Q: The target is a bacterial acyl-CoA thioesterase, with this sequence: MPTWFQTYRGVVHPWMCDQFGHLNVRFYAHVFDDSGFALWPMAGVGRLVFERLGVHTVVARTETDFRAELPPGRFIAVQSRFEAIGDKSVRYVQQLRDADTEQLHAEQRVVEVFFDPQTRRACPMPEEIRRVLEPLAGD

The starting design is a 79-residue minibinder: GAAYAVFIAPNPDDDPPTPRLIVYAGIILEDPIEEYDKLSDKDKKRLKKLVKEEFKKAGAKLTDLQIELVAIIQNVILN

This is the structural model for those sequences.
């Protein structure tokens, strides 16, 4: 069974919204970026693990579905889970919901690729990280 | 890495249709072009066909250059 992490909670402030009173696309991106940043340490693969193993990740692809507009004053949360584990890549899904009603407002799927920062070449996911992520994806 | 291919298409499964944003990135990596160039012509054609089909489903028509750029990145991320 896949493990979902709550990777963001916040309020939609009026200054985040466009002139039509809805959350601006750039703030969806901000929320999803913070959520992706939080997912790794919540899963047990924090900055110090990456540093010790000498690897980084980079986002190679995102796919974002905007399901319903968000007005100011809403309390929101993002739930994230790892979806699939590849040789050099990992896929995860992020769901942005109204925290009171659970209505889905946006969903993002992300592909991150492991790379060696010295060579800047894609590299296989370290086995230590793979062992942590495989049970979380629940496949 | 900065995005180098961004596509917007309606999600056909929604009523009313909702926007879907697709971003390909990976410019920080040194090897995607090199690894793509190692592929056989047959494998390159197969990969480009998959790219064309993905974006055709999303209602997007890509140039040959755009198709090849996406294929280069997909070769890195597909396992």

Where does it sit on the target?

A: Every structure and binding outcome here is a prediction from a modeled interface, with nothing measured. The binder's second strand and the loop before it pair, backbone to backbone, with target A60, T62, T64 and F66. Between these, the target presents a row of charges: R61, E63, D65 and R67. The binder's first helix meets target R120 and R121, and its third helix rests against target V111 and V113.

Q: What does R20V/V76A do?

A: Computed binding goes down, and the mutant has no reliable placement on the target. Binder R20 had salt bridges to target E63 and D65, which valine cannot form, and binder V76 lay against target V113. Either substitution could be responsible.

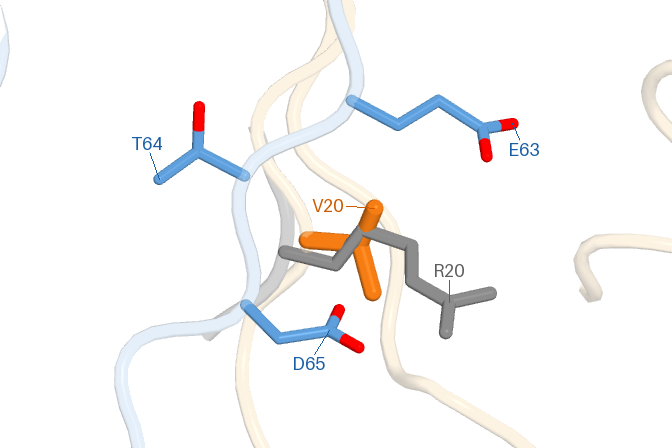
R20V near target E63, T64 and D65, with the old side chain gray, the new one orange and target residues blue. In every panel, a dashed line is a polar contact in that particular model; some don't hold up in repeat predictions, and the text doesn't count them.

Q: And D14S?

A: Computed binding holds about level. Serine gives up the loop's salt bridge to target R67, while binder L21 gains contact with target F66. The bridge seems dispensable in this setting, and the starting design remains the running best.

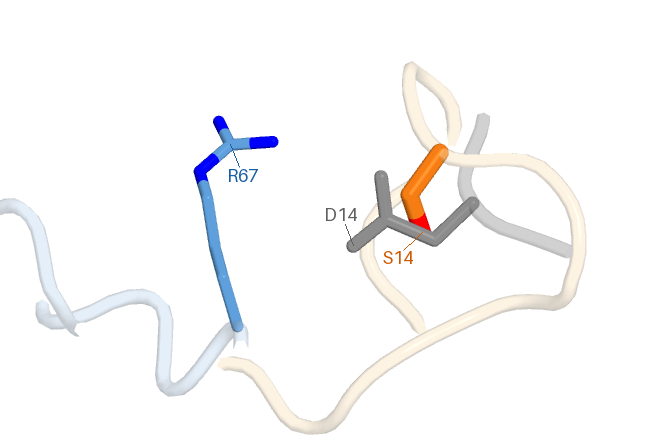
D14S beside target R67.

Q: What about N11R, in the same loop?

A: Computed binding goes up sharply, making this the running best. Asparagine had a hydrogen bond to target D65. The longer, positive arginine lies against D65 and forms salt bridges with it and target E63, which apparently outweighs the nearby like charges of target R67 and R109. Binder T18 also gains contact with target D65 and R67, though binder R20 loses its bridge to D65.

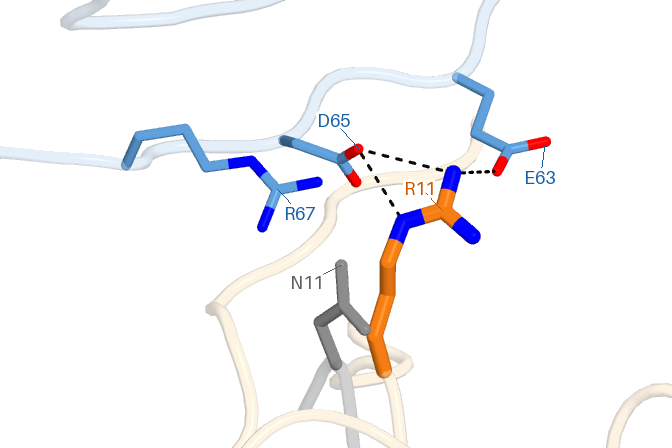
N11R with target E63, D65 and R67.

Q: How does Q74E/V76Y fare, in the third helix?

A: It sends computed binding up by a wide margin, and both substitutions carry forward. Binder Q74 only grazed target R61, whereas glutamate forms a salt bridge with it. Binder V76 touched target V113; the larger tyrosine lies against target K88 and A122, with a backbone hydrogen bond to K88. Charge pairing and broader packing may both help, but their shares cannot be separated.

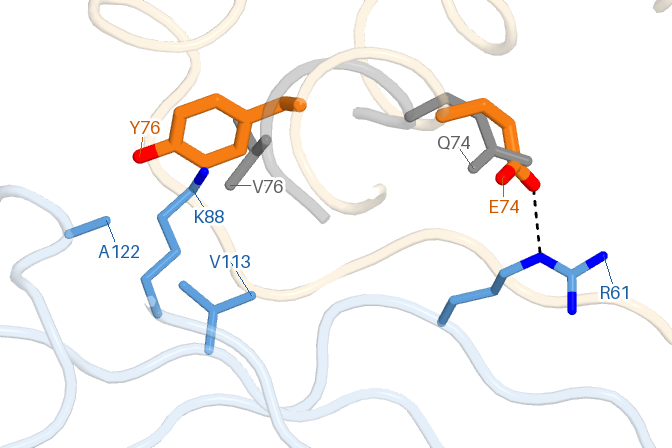
Q74E/V76Y with target R61, K88, V113 and A122.

Q: What happens with I27E/I28D, in the loop after the second strand?

A: Computed binding goes down steeply. Binder I27 covered target A60 and V113, and binder I28 met target F115 and R120. Neither acidic replacement keeps a lasting contact, which suggests that this largely nonpolar patch tolerates the added charges poorly.

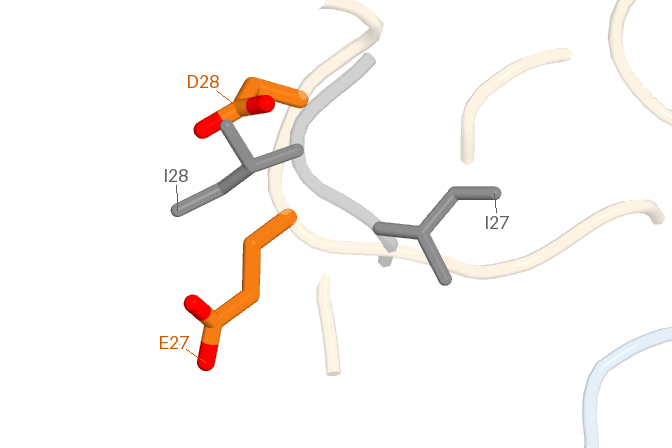
I27E/I28D, with the old binder laid onto the new pose.

Q: And L21M, on the second strand?

A: Computed binding goes up, and this becomes the running best. The backbone hydrogen bond to target T64 stays, while the flexible methionine adds packing against target V25 and F66, a plausible source of the gain. Farther along, binder G26 pairs with the backbone of target V59.

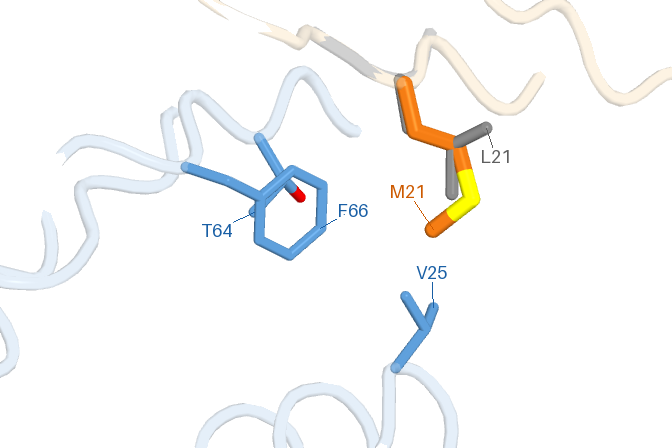
L21M with target V25, T64 and F66.

Q: What does M21N/E34I give?

A: Computed binding goes far down, with no dependable pose. A short polar side chain replaces the methionine that met target V25 and F66, and isoleucine cannot keep binder E34's salt bridge to target R121. Either loss may matter.

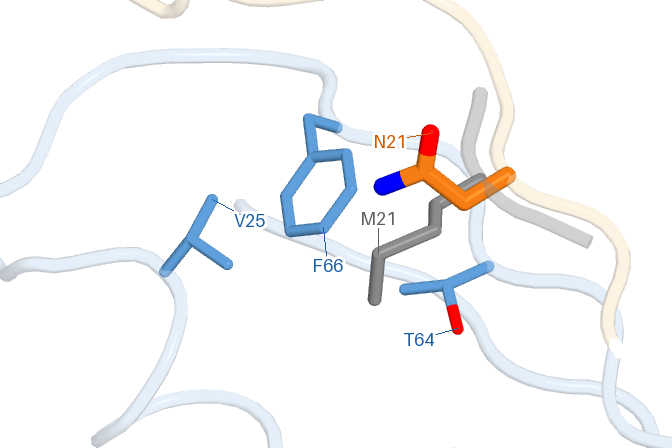
M21N with target V25, T64 and F66.

Q: How about I27A/I28N?

A: This pair takes computed binding up and joins the running best. Binder I27 had no stable contact in the preceding best design, while alanine nestles against target V58. Binder N28 gives up the isoleucine's packing but hydrogen bonds to the backbone of target R120. Salt bridges also form from binder D31 to target R121 and from binder E35 to target K88. The loop evidently does not need large hydrophobic residues, so charge is the likelier problem with I27E/I28D.

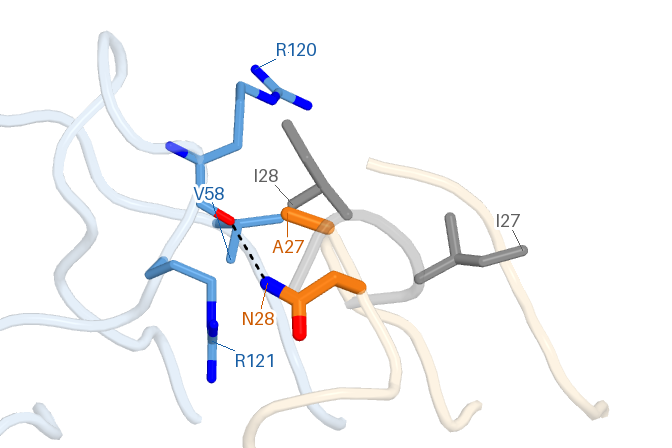
I27A/I28N near target V58, R120 and R121, with the old binder laid onto the new pose.

Q: What about P19I, just before the second strand?

A: Computed binding goes down heavily. The backbone hydrogen bond to target F66 survives, but proline's packing against that residue is lost, as are binder R11's salt bridges. The rigid proline ring may both fit target F66 and hold the loop in shape.

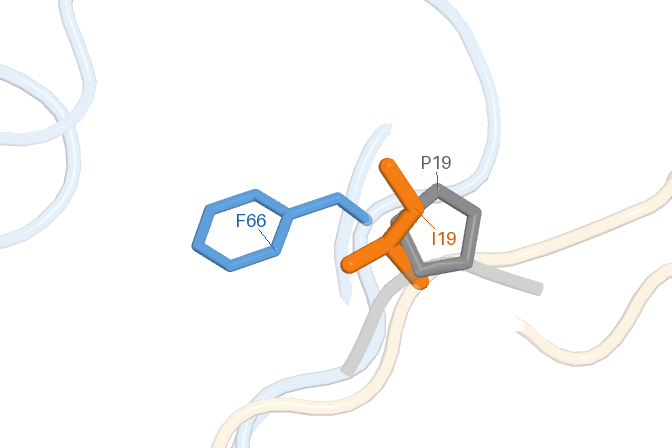
P19I beside target F66.

Q: And T18Y, next door?

A: Computed binding goes down a long way. Threonine lay against target D65 and R67 and hydrogen bonded to R67. Tyrosine adds contact with target F66 but loses that bond, and binder D14's bridge to target R67 disappears. The bulky ring probably disturbs this polar network.

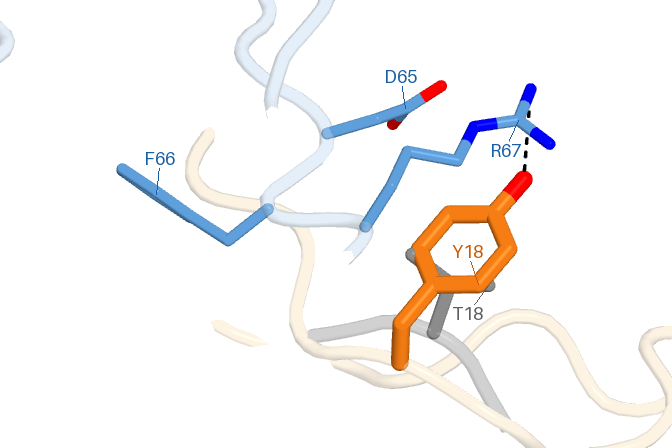
T18Y with target D65, F66 and R67.

Q: What does E30I do in the first helix?

A: It brings computed binding down. Isoleucine presses against target R121, which glutamate only brushed, but binder D31 loses its salt bridge there. Binder A27 and N28 also lose their contacts with target V58 and R120. The new packing seems to cost more than it brings.

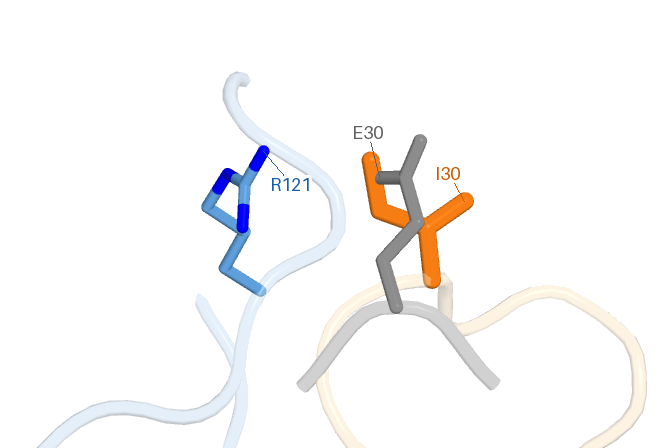
E30I beside target R121.

Q: How does P19A/E74D fare?

A: Computed binding goes sharply down. Alanine keeps the backbone bond to target F66 without the packing, and aspartate, shorter than glutamate, no longer bridges to target R61. The first loss echoes P19I, but this mutant isolates neither.

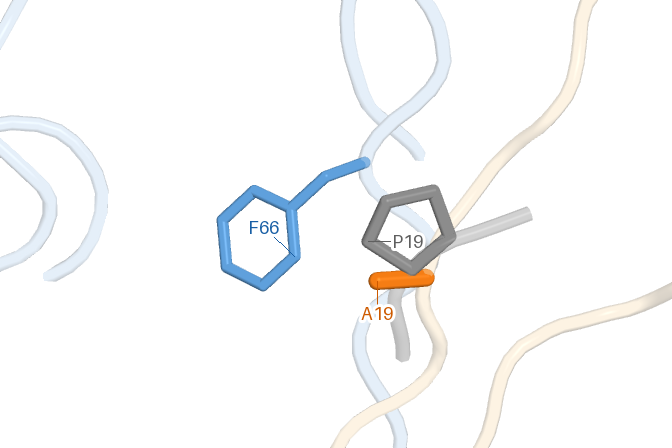
P19A beside target F66.

Q: And R20H?

A: Down goes computed binding, by a large amount. Histidine touches target E63 and D65, but a hydrogen bond replaces arginine's salt bridge to E63, and binder T18 loses its bond to target R67. Being shorter and mostly neutral, histidine is probably a poor match for this acidic patch.

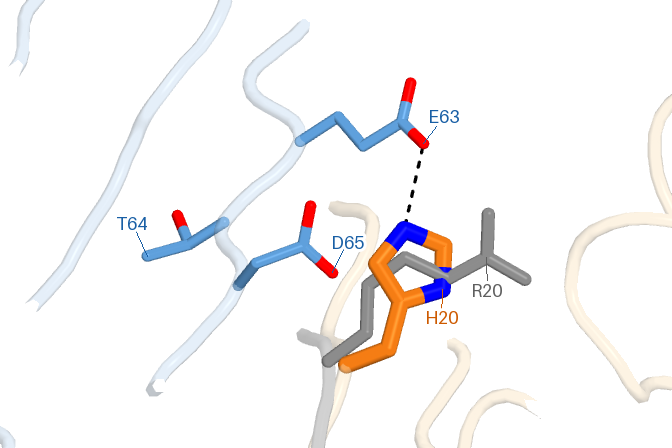
R20H with target E63, T64 and D65.

Q: What if R11N restores the starting residue?

A: Computed binding goes down greatly. A hydrogen bond to target D65 replaces the salt bridges to target E63 and D65, and binder T18 loses the contacts that arrived with arginine. This mirrors N11R and suggests that arginine still matters after the intervening substitutions.

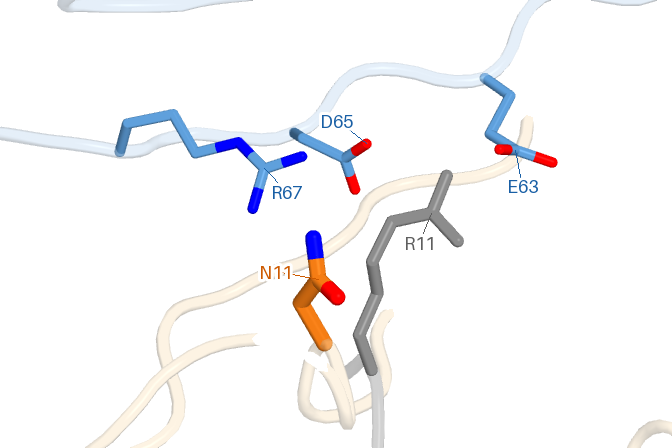
R11N with target E63, D65 and R67.

Q: What comes of R20Q/E35G?

A: Computed binding goes far down, and the binder's placement becomes uncertain. The substitutions remove the charges that paired with target E63 and K88, and glycine may also loosen the first helix. Their separate effects are unknown.

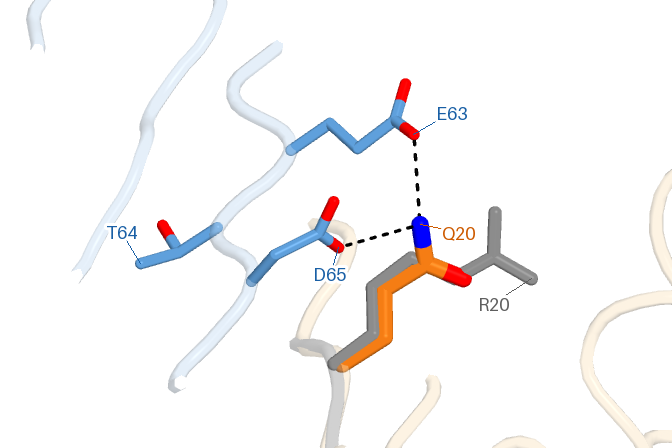
R20Q with target E63, T64 and D65.

Q: And R11M/E74K?

A: That pair drives computed binding steeply down. Neither new residue holds a contact with the target. Methionine lacks the charge to pair with target E63 and D65, while lysine puts a positive charge where glutamate paired with target R61. Both could contribute.

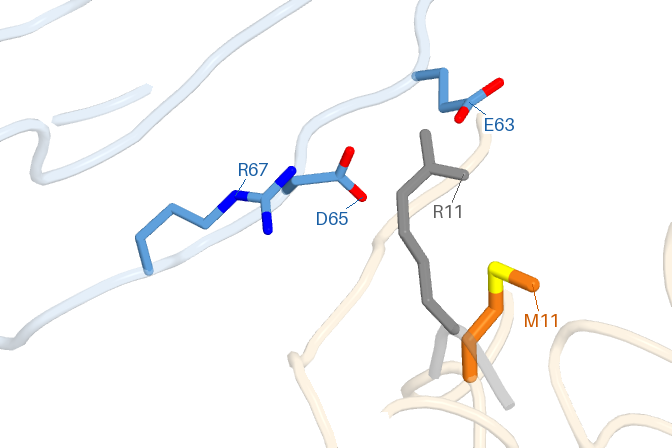
R11M with target E63, D65 and R67.

Q: What about R11Y?

A: Computed binding again goes down sharply. Tyrosine finds no lasting contact in place of arginine's salt bridges, and binder D14 and T18 lose their polar links to target R67. Size alone apparently cannot replace the positive charge.

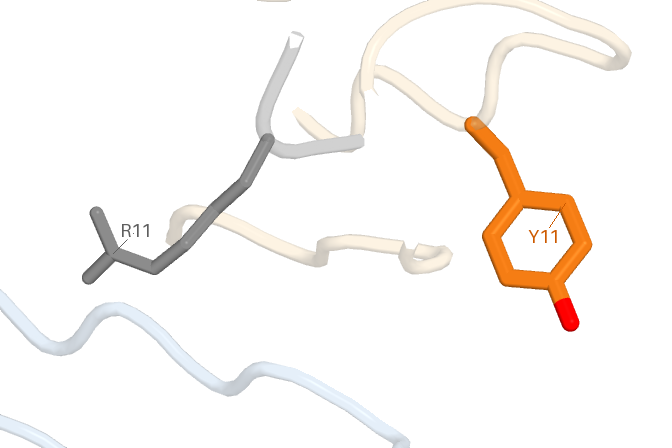
R11Y, with the old binder laid onto the new pose.

Q: How does M21I compare?

A: Computed binding is essentially unchanged, so methionine stays. Isoleucine keeps the backbone bond to target T64 and the packing against target F66, but misses target V25. That last contact therefore looks optional.

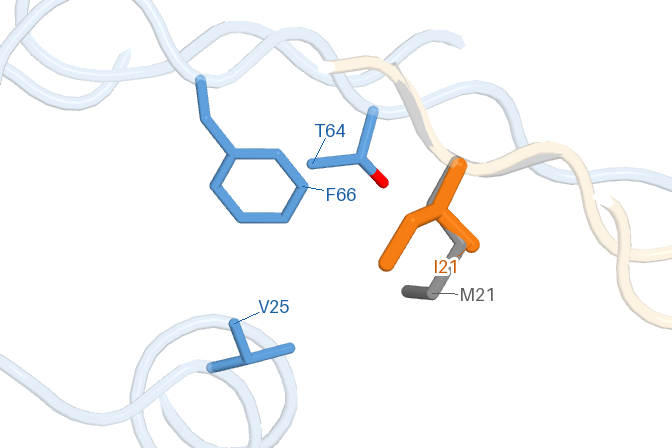
M21I with target V25, T64 and F66.

Q: And Y24L, on the second strand?

A: Computed binding goes down severely, leaving no trustworthy pose. Tyrosine both lay against target R61 and hydrogen bonded to it. Leucine has neither the flat ring nor the hydroxyl, and the result does not show which matters more.

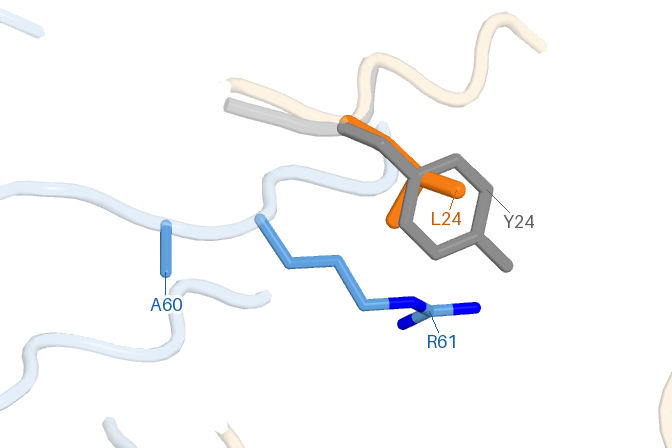
Y24L with target A60 and R61.

Q: Which design is best overall?

A: The one carrying N11R/L21M/I27A/I28N/Q74E/V76Y, whose interface is confidently modeled and whose computed binding is far above that of the start. Its sequence is: GAAYAVFIAPRPDDDPPTPRMIVYAGANLEDPIEEYDKLSDKDKKRLKKLVKEEFKKAGAKLTDLQIELVAIIENYILN

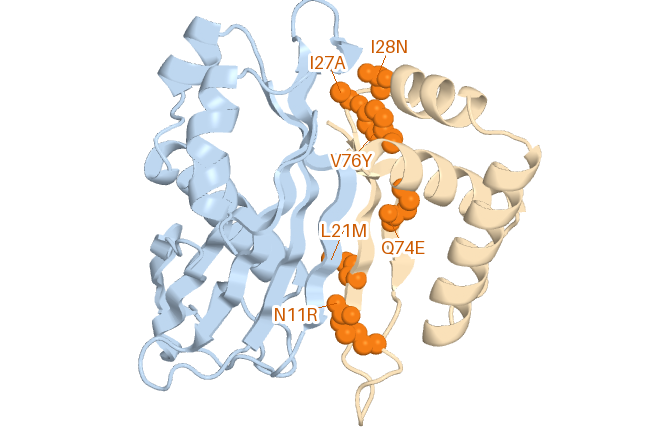
The whole final complex, with the target pale blue, the binder pale orange and side chains that differ from the start as orange spheres.

Q: What does this target want from a binder?

A: The predictions favor a strand paired along target V59 to F66, with side chains that complement the charges there. That means arginine at binder positions 11 and 20 for the acidic patch of target E63 and D65, and tyrosine at 24 for target R61. They also favor binder T18 and P19 leading into the strand, and methionine or isoleucine at 21 against target F66.

Binder E74 and Y76, facing target R61 and K88, are favored as a pair, as are the compact, neutral binder residues A27 and N28. The predictions argue against an acidic pair at binder 27 and 28, a bulky ring at 18, or replacing R11, P19, R20 or Y24. They also caution against extra packing that costs neighboring polar contacts, as with T18Y and E30I.